Substitutions in a nanobody modelled against a bacterial cupin

The target was a bacterial cupin type-2 domain-containing protein, possibly a single domain of it: MQSKNIFSDIPASLKEEFFETLLSSKNIKIERIISYGHVTKEGEWYDQSQNEWVILLSGEAVLLFVDGEEVHLRGGDYINIPAHKKHRVSWTTPKQESVWLAIHY

The starting binder was a nanobody (VHH) of 124 residues: QVQLVESGGGLVQAGGSLTLSCVASGRTYELNTMGWFRQAPGKEREFVAAINLDRGLTNYADSVKGRFTISRDDAKNTVYLQMNSLKPEETAVYYCAAAVDTLSPSLAEYYDYWGQGTQVTVSS

The two are predicted to dock like this:
């Protein structure tokens, strides 16, 4: 068995958020997300068929929900987003990488 | 292992519309992104559109924005490309592609699986 580190192998330059599958099965998908000042494109909303439990492991971010609610996250903060709850990333810090771990279930 | 099969290509008059389909089979739960590329004779393969399978975000080449729409049907493991207001220069073989991880959805080198392609011909 070999361990991996979620903070390693981050690409040096990112045009957009980087979504990487860490584990995938019929029942669960785990992904790493890397942001560096990136946001969801203006006018676009995530609308997902699965629930998403997501933690921000480092960095800073804001999620915006379609009902106007904002959720501010810093390292260690997590949230569970129900399926079909429309949301977008409205801000991520440009000062460092923001590293997310997302679980789709 | 994933297999991709395109359909829906054909001959259409300029200004017309066409819908392409791509059916994925195999270990499709591993996929993060599906997209469409096209290649005209003697040209490099060109990005058209992509969709993130988990989050539904879409990306389009500038040349097709507002005219083409990518969508998906998760129940059928199928991705669609609706092409409206087609131009003769969009004559090409259209390829479905899929990726486990995608650094940039517009770059063909990041796609792990490819379909056989479907011919689209736009007559003037």
């Amino acid at each position: 068995m070999q361990s991996k580190n979620i903070f390693s192998d981050i690409p040096a330059s990112l045009k957009e958020e980087f979504f990487e599958t860490l584990l995938s099965s019929k029942n669960i998908k785990i992904e790493r997300i890397i942001s560096y000042g990136h946001v969801t494109k203006e006018g676009e909303w995530y609308d997902q068929s699965q629930n998403e439990w997501v933690i921000l492991l480092s960095g800073e971010a804001v999620l915006l929900f379609v009902d106007g609610e904002e959720v501010h996250l810093r390292g260690g903060d997590y949230i569970n987003i129900p399926a079909h709850k429309k949301h977008r990333v409205s801000w991520t810090t440009p000062k460092q990488e923001s590293v997310w771990l997302a679980i789709h279930y | 292992q994933v297999q991709l099969v395109e359909s829906g290509g054909g001959l259409v008059q300029a200004g017309g519309s066409l819908t392409l389909s791509c059916v994925a089979s195999g270990r499709t739960y591993e996929l993060n992104t599906m997209g469409w590329f096209r290649q005209a004779p003697g040209k490099e393969r060109e990005f058209v559109a992509a969709i993130n399978l988990d989050r539904g975000l879409t990306n389009y080449a500038d040349s097709v924005k507002g005219r083409f729409t990518i969508s998906r049907d998760d129940a059928k493991n199928t991705v669609y490309l609706q092409m409206n207001s087609l131009k003769p220069e969009e004559t090409a073989v259209y390829y479905c592609a899929a990726a486990v991880d995608t650094l940039s959805p517009s770059l063909a080198e990041y796609y792990d699986y490819w379909g056989q392609g479907t011919q689209v011909t736009v007559s003037s």

The site lay across the target's strands and neighbouring loops. The strands supplied the aromatic Phe18 and Phe19, the polar Thr21 and Ser24, and charged residues including Glu20, Lys29, Glu31 and Glu52. The loops included the stretches from Ser13 to Glu17 and from Glu44 to Gln48. The nanobody faced this surface with its CDR1, CDR2 and CDR3 loops, and its residues are numbered sequentially, without an antibody numbering scheme.

All structures and binding outcomes here were computed, and none was measured. Each variant was made from, and compared with, the best design up to that point, called the parent sequence.

1. For the R55G variant, the predicted binding affinity declined steeply. In the parent sequence, Arg55 of CDR2 formed salt bridges with the target's Glu31 and Glu52, hydrogen bonded to its Gln48, and lay against its Phe19 and Tyr46. Arginine suits such a site because its long side chain can rest on aromatic rings while its charged tip meets carboxylates. Glycine offered none of this, and the variant could not be placed on the target with confidence. The starting design remained the parent.

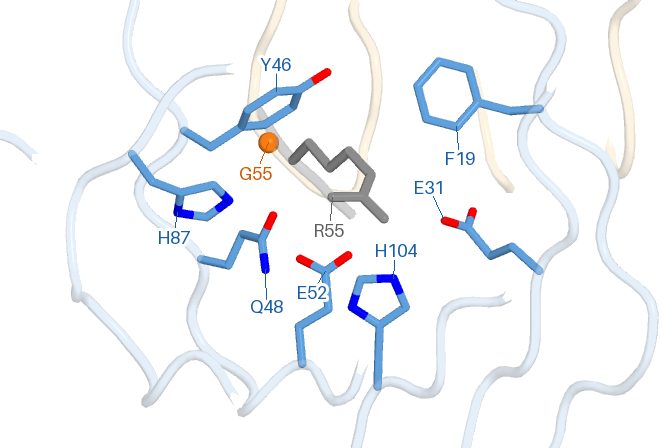
Close-up of R55G, with the old side chain in gray, the new residue in orange and target residues in blue, including Phe19, Glu31, Tyr46 and Glu52. Each close-up shows one of several predicted models, with close polar atoms joined by dashes; the discussion ignores those that don't recur across predictions.

2. The R55K variant was predicted to bind far less strongly than the parent sequence. Lysine preserved the positive charge that had faced the target's Glu31 and Glu52, yet no reliable complex emerged. Charge alone therefore seemed insufficient. Arginine's flat guanidinium group reaches further and donates hydrogen bonds in more directions than lysine's amine, which may have been needed to engage the glutamates and the target's Gln48 together. Arg55 was kept.

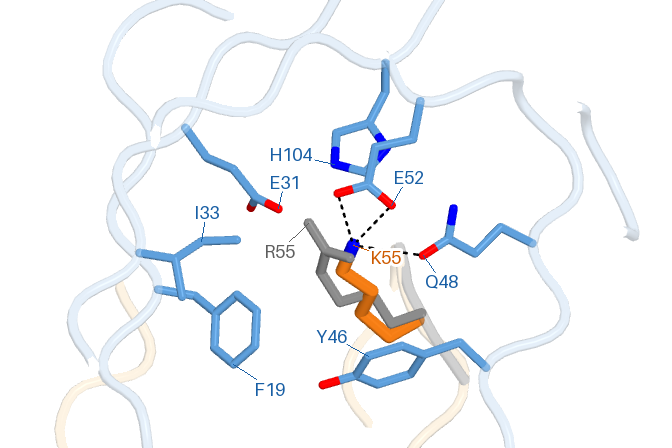
Close-up of R55K with target residues including Glu31, Gln48 and Glu52.

3. After D101L, the predicted affinity for the target was lower. Asp101 in CDR3 had sat against the target's Glu20, an awkward pairing of negative charges, but it had also hydrogen bonded to the backbone of the target's Thr21. Leucine removed both the charge and the ability to make that bond, and the binding geometry became uncertain. Losing the polar contact plausibly cost more than relieving the repulsion gained, and the substitution was dropped.

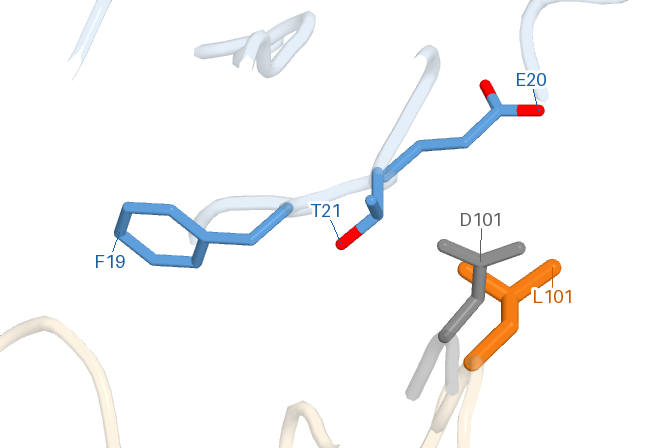
Close-up of D101L beside the target's Phe19, Glu20 and Thr21.

4. Incorporating D54E and R55F was predicted to reduce affinity severely. Asp54 in CDR2 had formed a salt bridge with the target's Lys29 while lying near the like-charged Glu31. Glutamate lengthened this acidic side chain, and phenylalanine next door could not replace the salt bridges of Arg55. No dependable structure of the complex was obtained. The loss of arginine could have been enough to explain this, so the variant said little about Glu54. Neither change was retained.

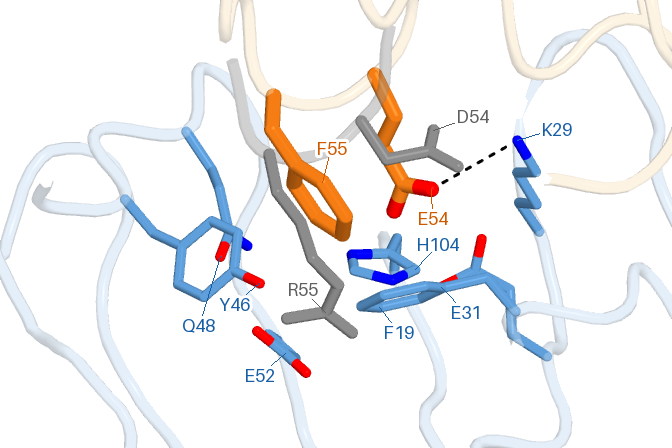
Close-up of D54E and R55F with target residues including Phe19, Lys29, Glu31 and Glu52.

5. On this prediction, D54E with N59I would make binding much weaker. Arg55 was intact this time, but the variant still lacked a convincing placement. Isoleucine could not reproduce the hydrogen bond from Asn59 of CDR2 to the target's Lys41, and the longer Glu54 may have fitted poorly between the target's Lys29 and Glu31. Either change could have been responsible, and the parent sequence stood.

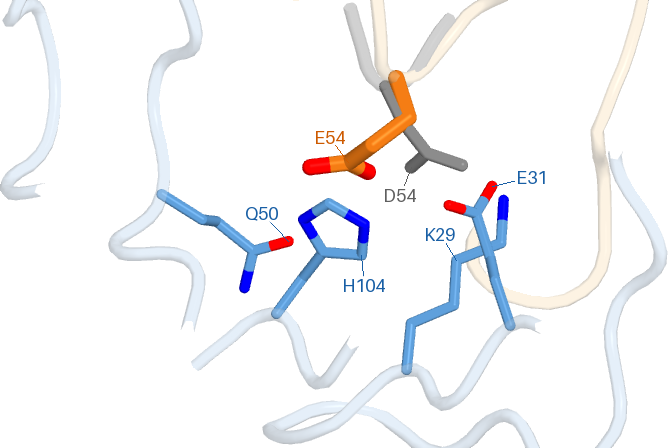
Close-up of D54E with the target's Lys29, Glu31, Gln50 and His104.

6. The N32P variant showed greatly reduced binding to the target in the prediction. Asn32 in CDR1 had only grazed the target's Phe19, Thr21, Lys29 and Glu31, so lost contacts hardly explained why the complex could no longer be modelled reliably. Proline restricts the backbone and lacks an amide hydrogen, and it may have distorted the loop. It was not carried forward.

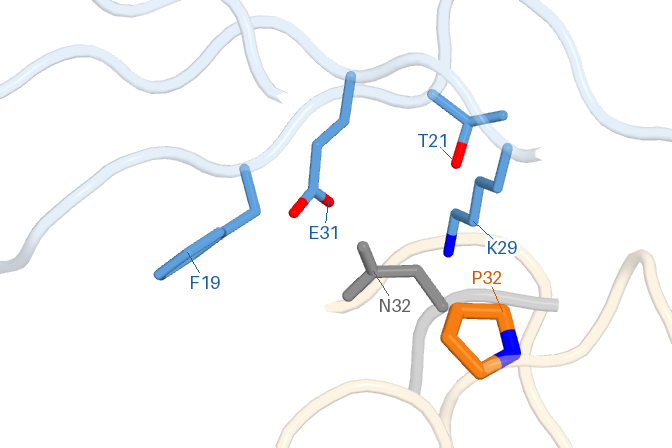
Close-up of N32P near the target's Phe19, Thr21, Lys29 and Glu31.

7. For the variant with L57M and D101N, the predicted affinity improved. Asn101 kept the hydrogen bond to the backbone of the target's Thr21 and still rested against its Glu20, now without opposing charge. Unlike leucine, the amide could remove the repulsion while preserving the polar contact. In CDR2, Leu57 had touched the target's Thr40, Glu44 and Tyr46, whereas the flexible Met57 lay against the aromatic Phe19 and Tyr46. Either substitution might have supplied the gain, and both entered the new parent sequence.

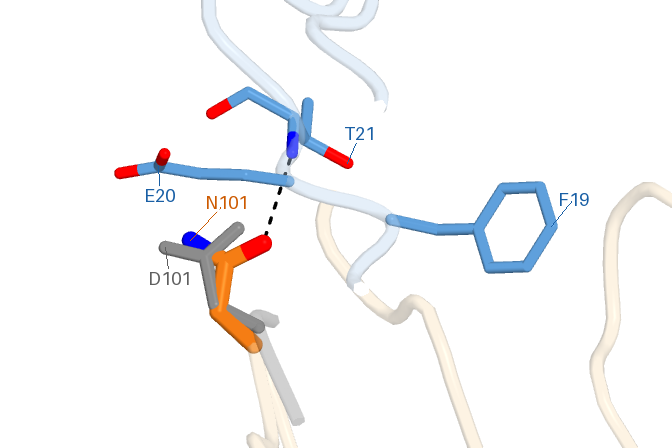
Close-up of D101N beside the target's Phe19, Glu20 and Thr21.

8. The variant with D54E and N59L was expected to bind far less strongly than the new parent. As with isoleucine earlier, a hydrophobic residue at binder position 59 gave up the hydrogen bond to the target's Lys41, and the pose was again unresolved. Glu54 had now appeared repeatedly in unfavorable variants, but always with another plausible cause beside it. Its own effect remained unknown, and Asp54 and Asn59 were kept.

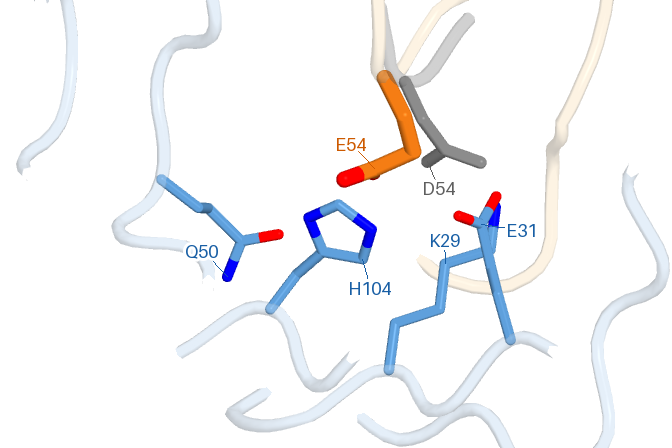
Close-up of D54E with target residues including Lys29, Glu31 and His104.

9. After R55G and P105R, the computed affinity was much lower. Pro105 in CDR3 had made only marginal contact with the target's Glu16. An arginine there might in principle have paired with that glutamate, but no trustworthy complex was available to show it. R55G alone had been similarly damaging in the starting design, so the simplest reading was that a positive charge elsewhere did not make up for Arg55. The variant was set aside.

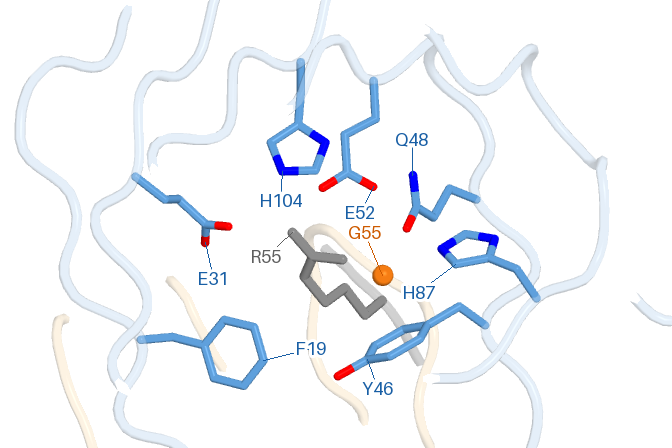
Close-up of R55G with target residues including Glu31, Tyr46, Gln48 and Glu52.

10. Incorporating R55L was expected to reduce affinity sharply. Leucine could in principle have covered the target's Phe19 and Tyr46, but it had nothing to offer Glu31, Glu52 or Gln48, and the nanobody found no well-defined position. Together with the lysine variant, this suggested that neither hydrophobic bulk nor positive charge could stand in for arginine's combination of reach, shape and hydrogen bonding. The parent sequence was unchanged.

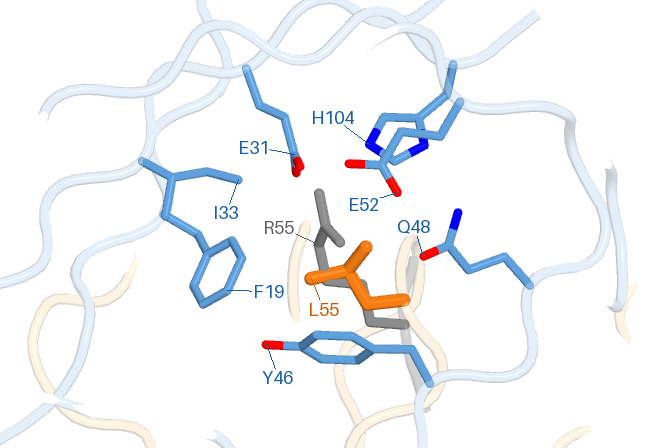
Close-up of R55L with target residues including Phe19, Glu31, Tyr46 and Glu52.

11. On this prediction, V100Q would make binding about the same. In the parent sequence, Val100 of CDR3 only brushed the target's Thr21, and glutamine did likewise. A longer, polar side chain thus found no new partner, which suggested that this side chain mattered little to the interface. With no clear gain, valine stayed.

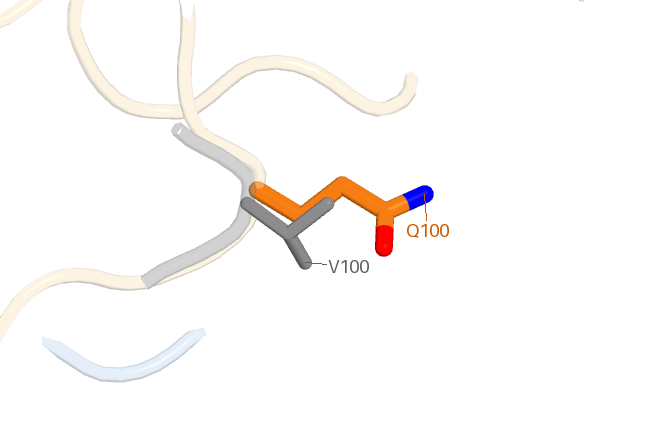
Close-up of V100Q, with no target residue near enough to be drawn.

12. The variant with D54T and T58G showed reduced predicted binding. Thr54 exchanged the salt bridge to the target's Lys29 for a hydrogen bond and touched the target's His104. In CDR2, the backbone of Thr58 had hydrogen bonded to the target's Lys41 and Glu44, but Gly58 held no stable contact. The binder's Arg55 also lost its packing against the target's Gln48, as did Met57 against Phe19. A weaker link to Lys29 and a more flexible CDR2 could both have contributed, and neither substitution was adopted.

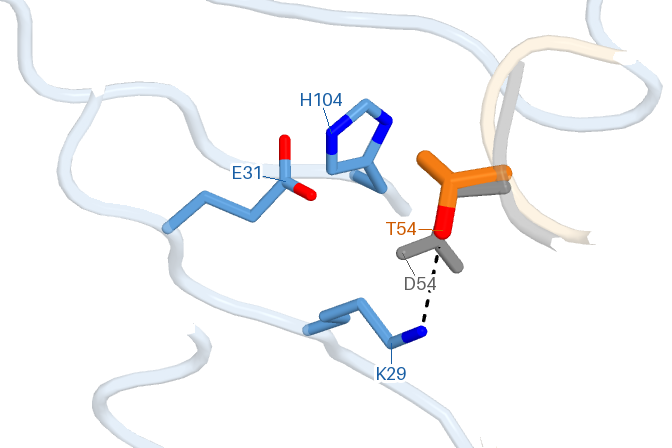
Close-up of D54T with the target's Lys29, Glu31 and His104.

13. For the variant with Y29W and T58N, the predicted affinity declined. In CDR1, Trp29 kept the backbone hydrogen bond to the target's Ser24 and the packing on Ser24 and Ser25 seen with tyrosine, and it extended to Lys26. Asn58, however, lost the backbone hydrogen bonds to the target's Lys41 and Glu44 and only skimmed them. This pointed toward position 58, without isolating it. Threonine branches at its beta carbon and favors an extended backbone, which may have aligned those bonds better than asparagine or glycine did. The parent was retained.

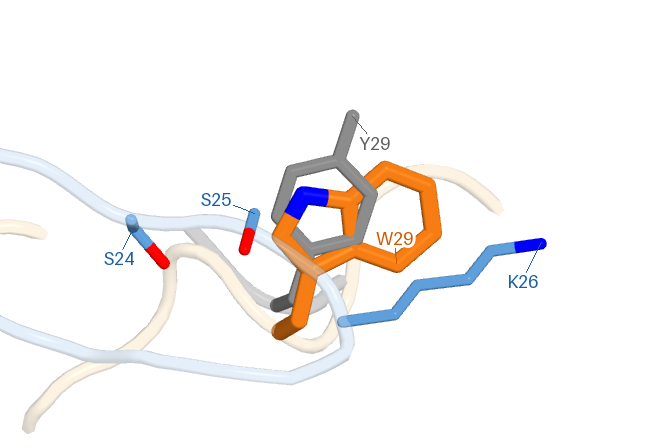
Close-up of Y29W beside the target's Ser24, Ser25 and Lys26.

14. The variant with Y29S and L103M was predicted to bind about as strongly as the parent sequence. Ser29 gave up tyrosine's packing but hydrogen bonded to the target's Ser24. In CDR3, Met103 kept leucine's contacts with the target's Pro11 and Phe18 and added Leu14. Elsewhere, the backbone of the binder's Glu30 gained hydrogen bonds to the target's Thr21 and Ser24, and that of Val100 gained a bond to Thr21, while Arg55 lost its hydrogen bond to the target's Gln48. These gains and losses may have cancelled, and the variant was not taken further.

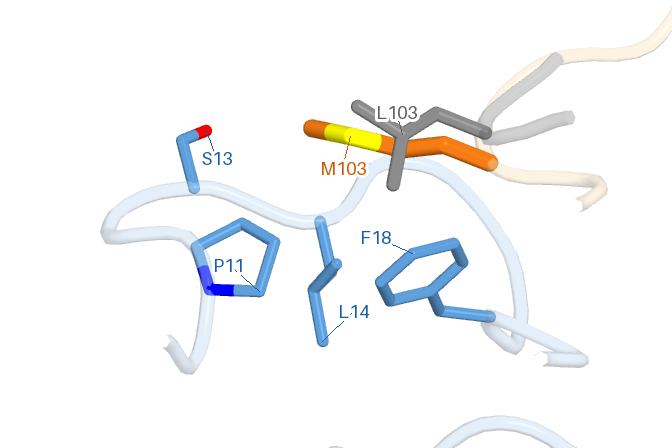
Close-up of L103M with the target's Pro11, Ser13, Leu14 and Phe18.

15. After M57L and S104Y, the modelled affinity was lower. Returning binder position 57 to leucine kept the contact with the target's Tyr46 but lost that with Phe19. In CDR3, Ser104 had lightly touched the target's Glu16, and the much larger tyrosine made only glancing contact with Ser13 and Lys15. The result was consistent with a benefit from methionine's reach, although Tyr104 could also have carried a cost. Met57 and Ser104 were kept.

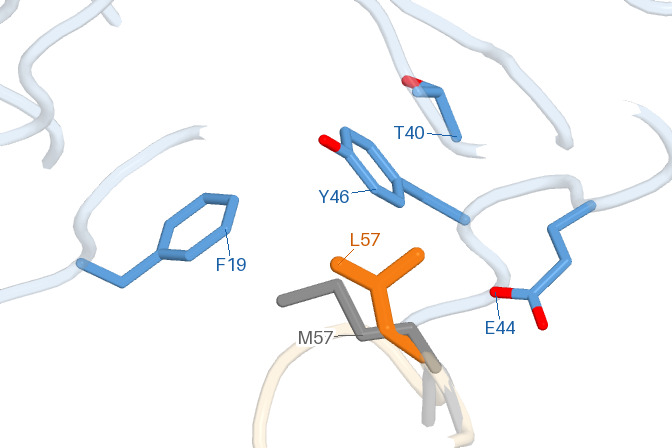
Close-up of M57L with the target's Phe19, Thr40, Glu44 and Tyr46.

16. Incorporating R55S and L103P was predicted to reduce affinity drastically. Serine was too short and uncharged to replace Arg55 at the target's Glu31 and Glu52. Proline removed the leucine that had rested on the target's Pro11 and Phe18, and it may also have bent CDR3. The complex could not be predicted with confidence. This matched every other replacement of Arg55, leaving the share due to proline unclear, and both changes were discarded.

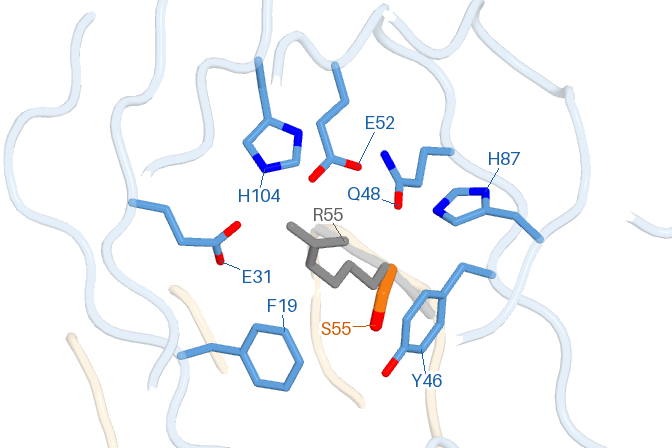
Close-up of R55S, with the variant laid onto the earlier design's pose, among target residues including Phe19, Glu31, Tyr46 and Glu52.

17. On this prediction, N32S would make binding much stronger. In the parent sequence, Asn32 had hydrogen bonded to the backbone of the target's Phe19. The shorter serine bonded instead to the target's Thr21 and Lys29. Beyond CDR1, the binder's Met57 gained contact with the target's Glu44, and Val100 both packed against the target's Thr21 and bonded to it through its backbone. A small hydroxyl side chain may have let the loops settle closer, without the backbone restriction imposed by proline. As the only substitution, N32S could be credited with the gain, and this variant became the parent.

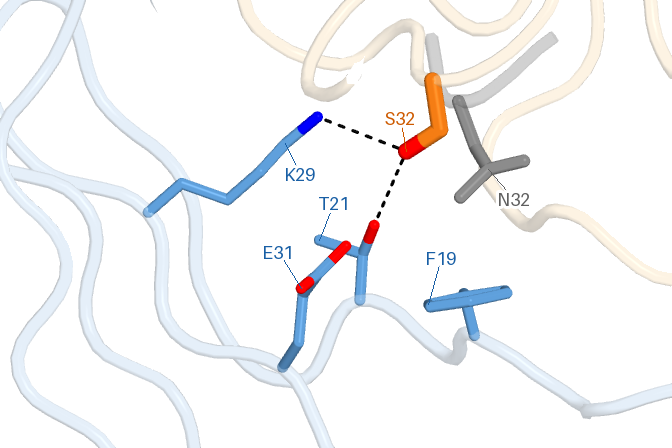
Close-up of N32S with the target's Phe19, Thr21, Lys29 and Glu31.

18. The variant with T58I and L103Y showed improved binding in the prediction. Ile58 preserved the backbone hydrogen bonds to the target's Lys41 and Glu44, supporting the idea that beta branching mattered more there than a hydroxyl. Leu103 had by now packed only on the target's Phe18, whereas Tyr103 covered Leu14, Glu16 and Phe18 and hydrogen bonded to the backbone of Lys15. The binder's Ser104 also gained a hydrogen bond to the target's Glu16. The new contacts made tyrosine, with its broad ring and polar tip, the likelier contributor, though it was not tested alone. Both substitutions passed into the parent sequence.

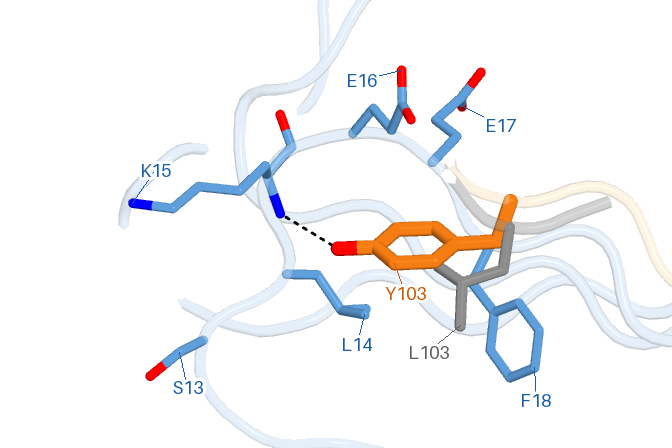
Close-up of L103Y with target residues including Leu14, Lys15, Glu16 and Phe18.

19. For the Y29H variant, the predicted affinity held roughly steady. Tyr29 had lain along the target's Ser24, Ser25 and Lys26. Histidine packed only on Ser25 but hydrogen bonded to Ser24, and a backbone-to-backbone hydrogen bond appeared between the binder's Arg55 and the target's Asp47. As with serine earlier, this position seemed able to trade packing for a polar contact with little net effect. Tyrosine was retained.

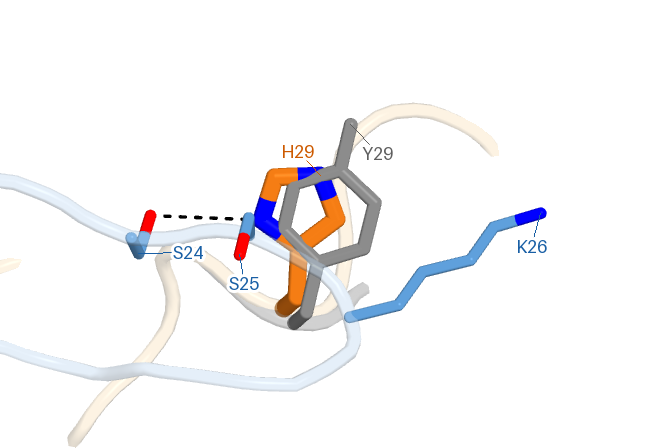
Close-up of Y29H beside the target's Ser24, Ser25 and Lys26.

The best design overall was variant 18, which carried N32S, L57M, T58I, D101N and L103Y. Its interface was modelled with confidence, and it was predicted to bind far more strongly than the starting nanobody.

Its sequence was: QVQLVESGGGLVQAGGSLTLSCVASGRTYELSTMGWFRQAPGKEREFVAAINLDRGMINYADSVKGRFTISRDDAKNTVYLQMNSLKPEETAVYYCAAAVNTYSPSLAEYYDYWGQGTQVTVSS

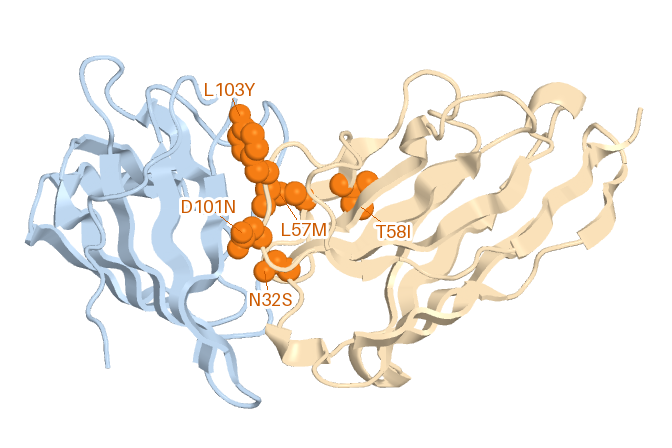
The whole final complex, with the target in pale blue, the binder in pale orange and the side chains that differ from the start as orange spheres.

Above all, the predictions favored arginine at binder position 55, reaching past the target's Phe19 and Tyr46 to pair with Glu31 and Glu52. They also favored a small hydrogen-bonding serine at position 32, facing the target's Thr21 and Lys29. These had the clearest support from single substitutions.

The remaining preferences came mostly from paired changes and were less certain. In CDR2, the favored designs had aspartate at 54 for the target's Lys29, methionine at 57 against its Phe19 and Tyr46, and a beta-branched residue at 58 presenting its backbone to the target's Lys41 and Glu44. In CDR3, they had a neutral amide at 101, bonding to the backbone of the target's Thr21 without repelling Glu20, and tyrosine at 103 against the target's Leu14 to Phe18 segment. Binder positions 29 and 100 appeared more tolerant.

The predictions argued against replacing Arg55, even with lysine, and against proline at 32 or leucine at 101. More tentatively, they disfavored glycine or asparagine at 58, and glutamate at 54 combined with a hydrophobic residue at 59.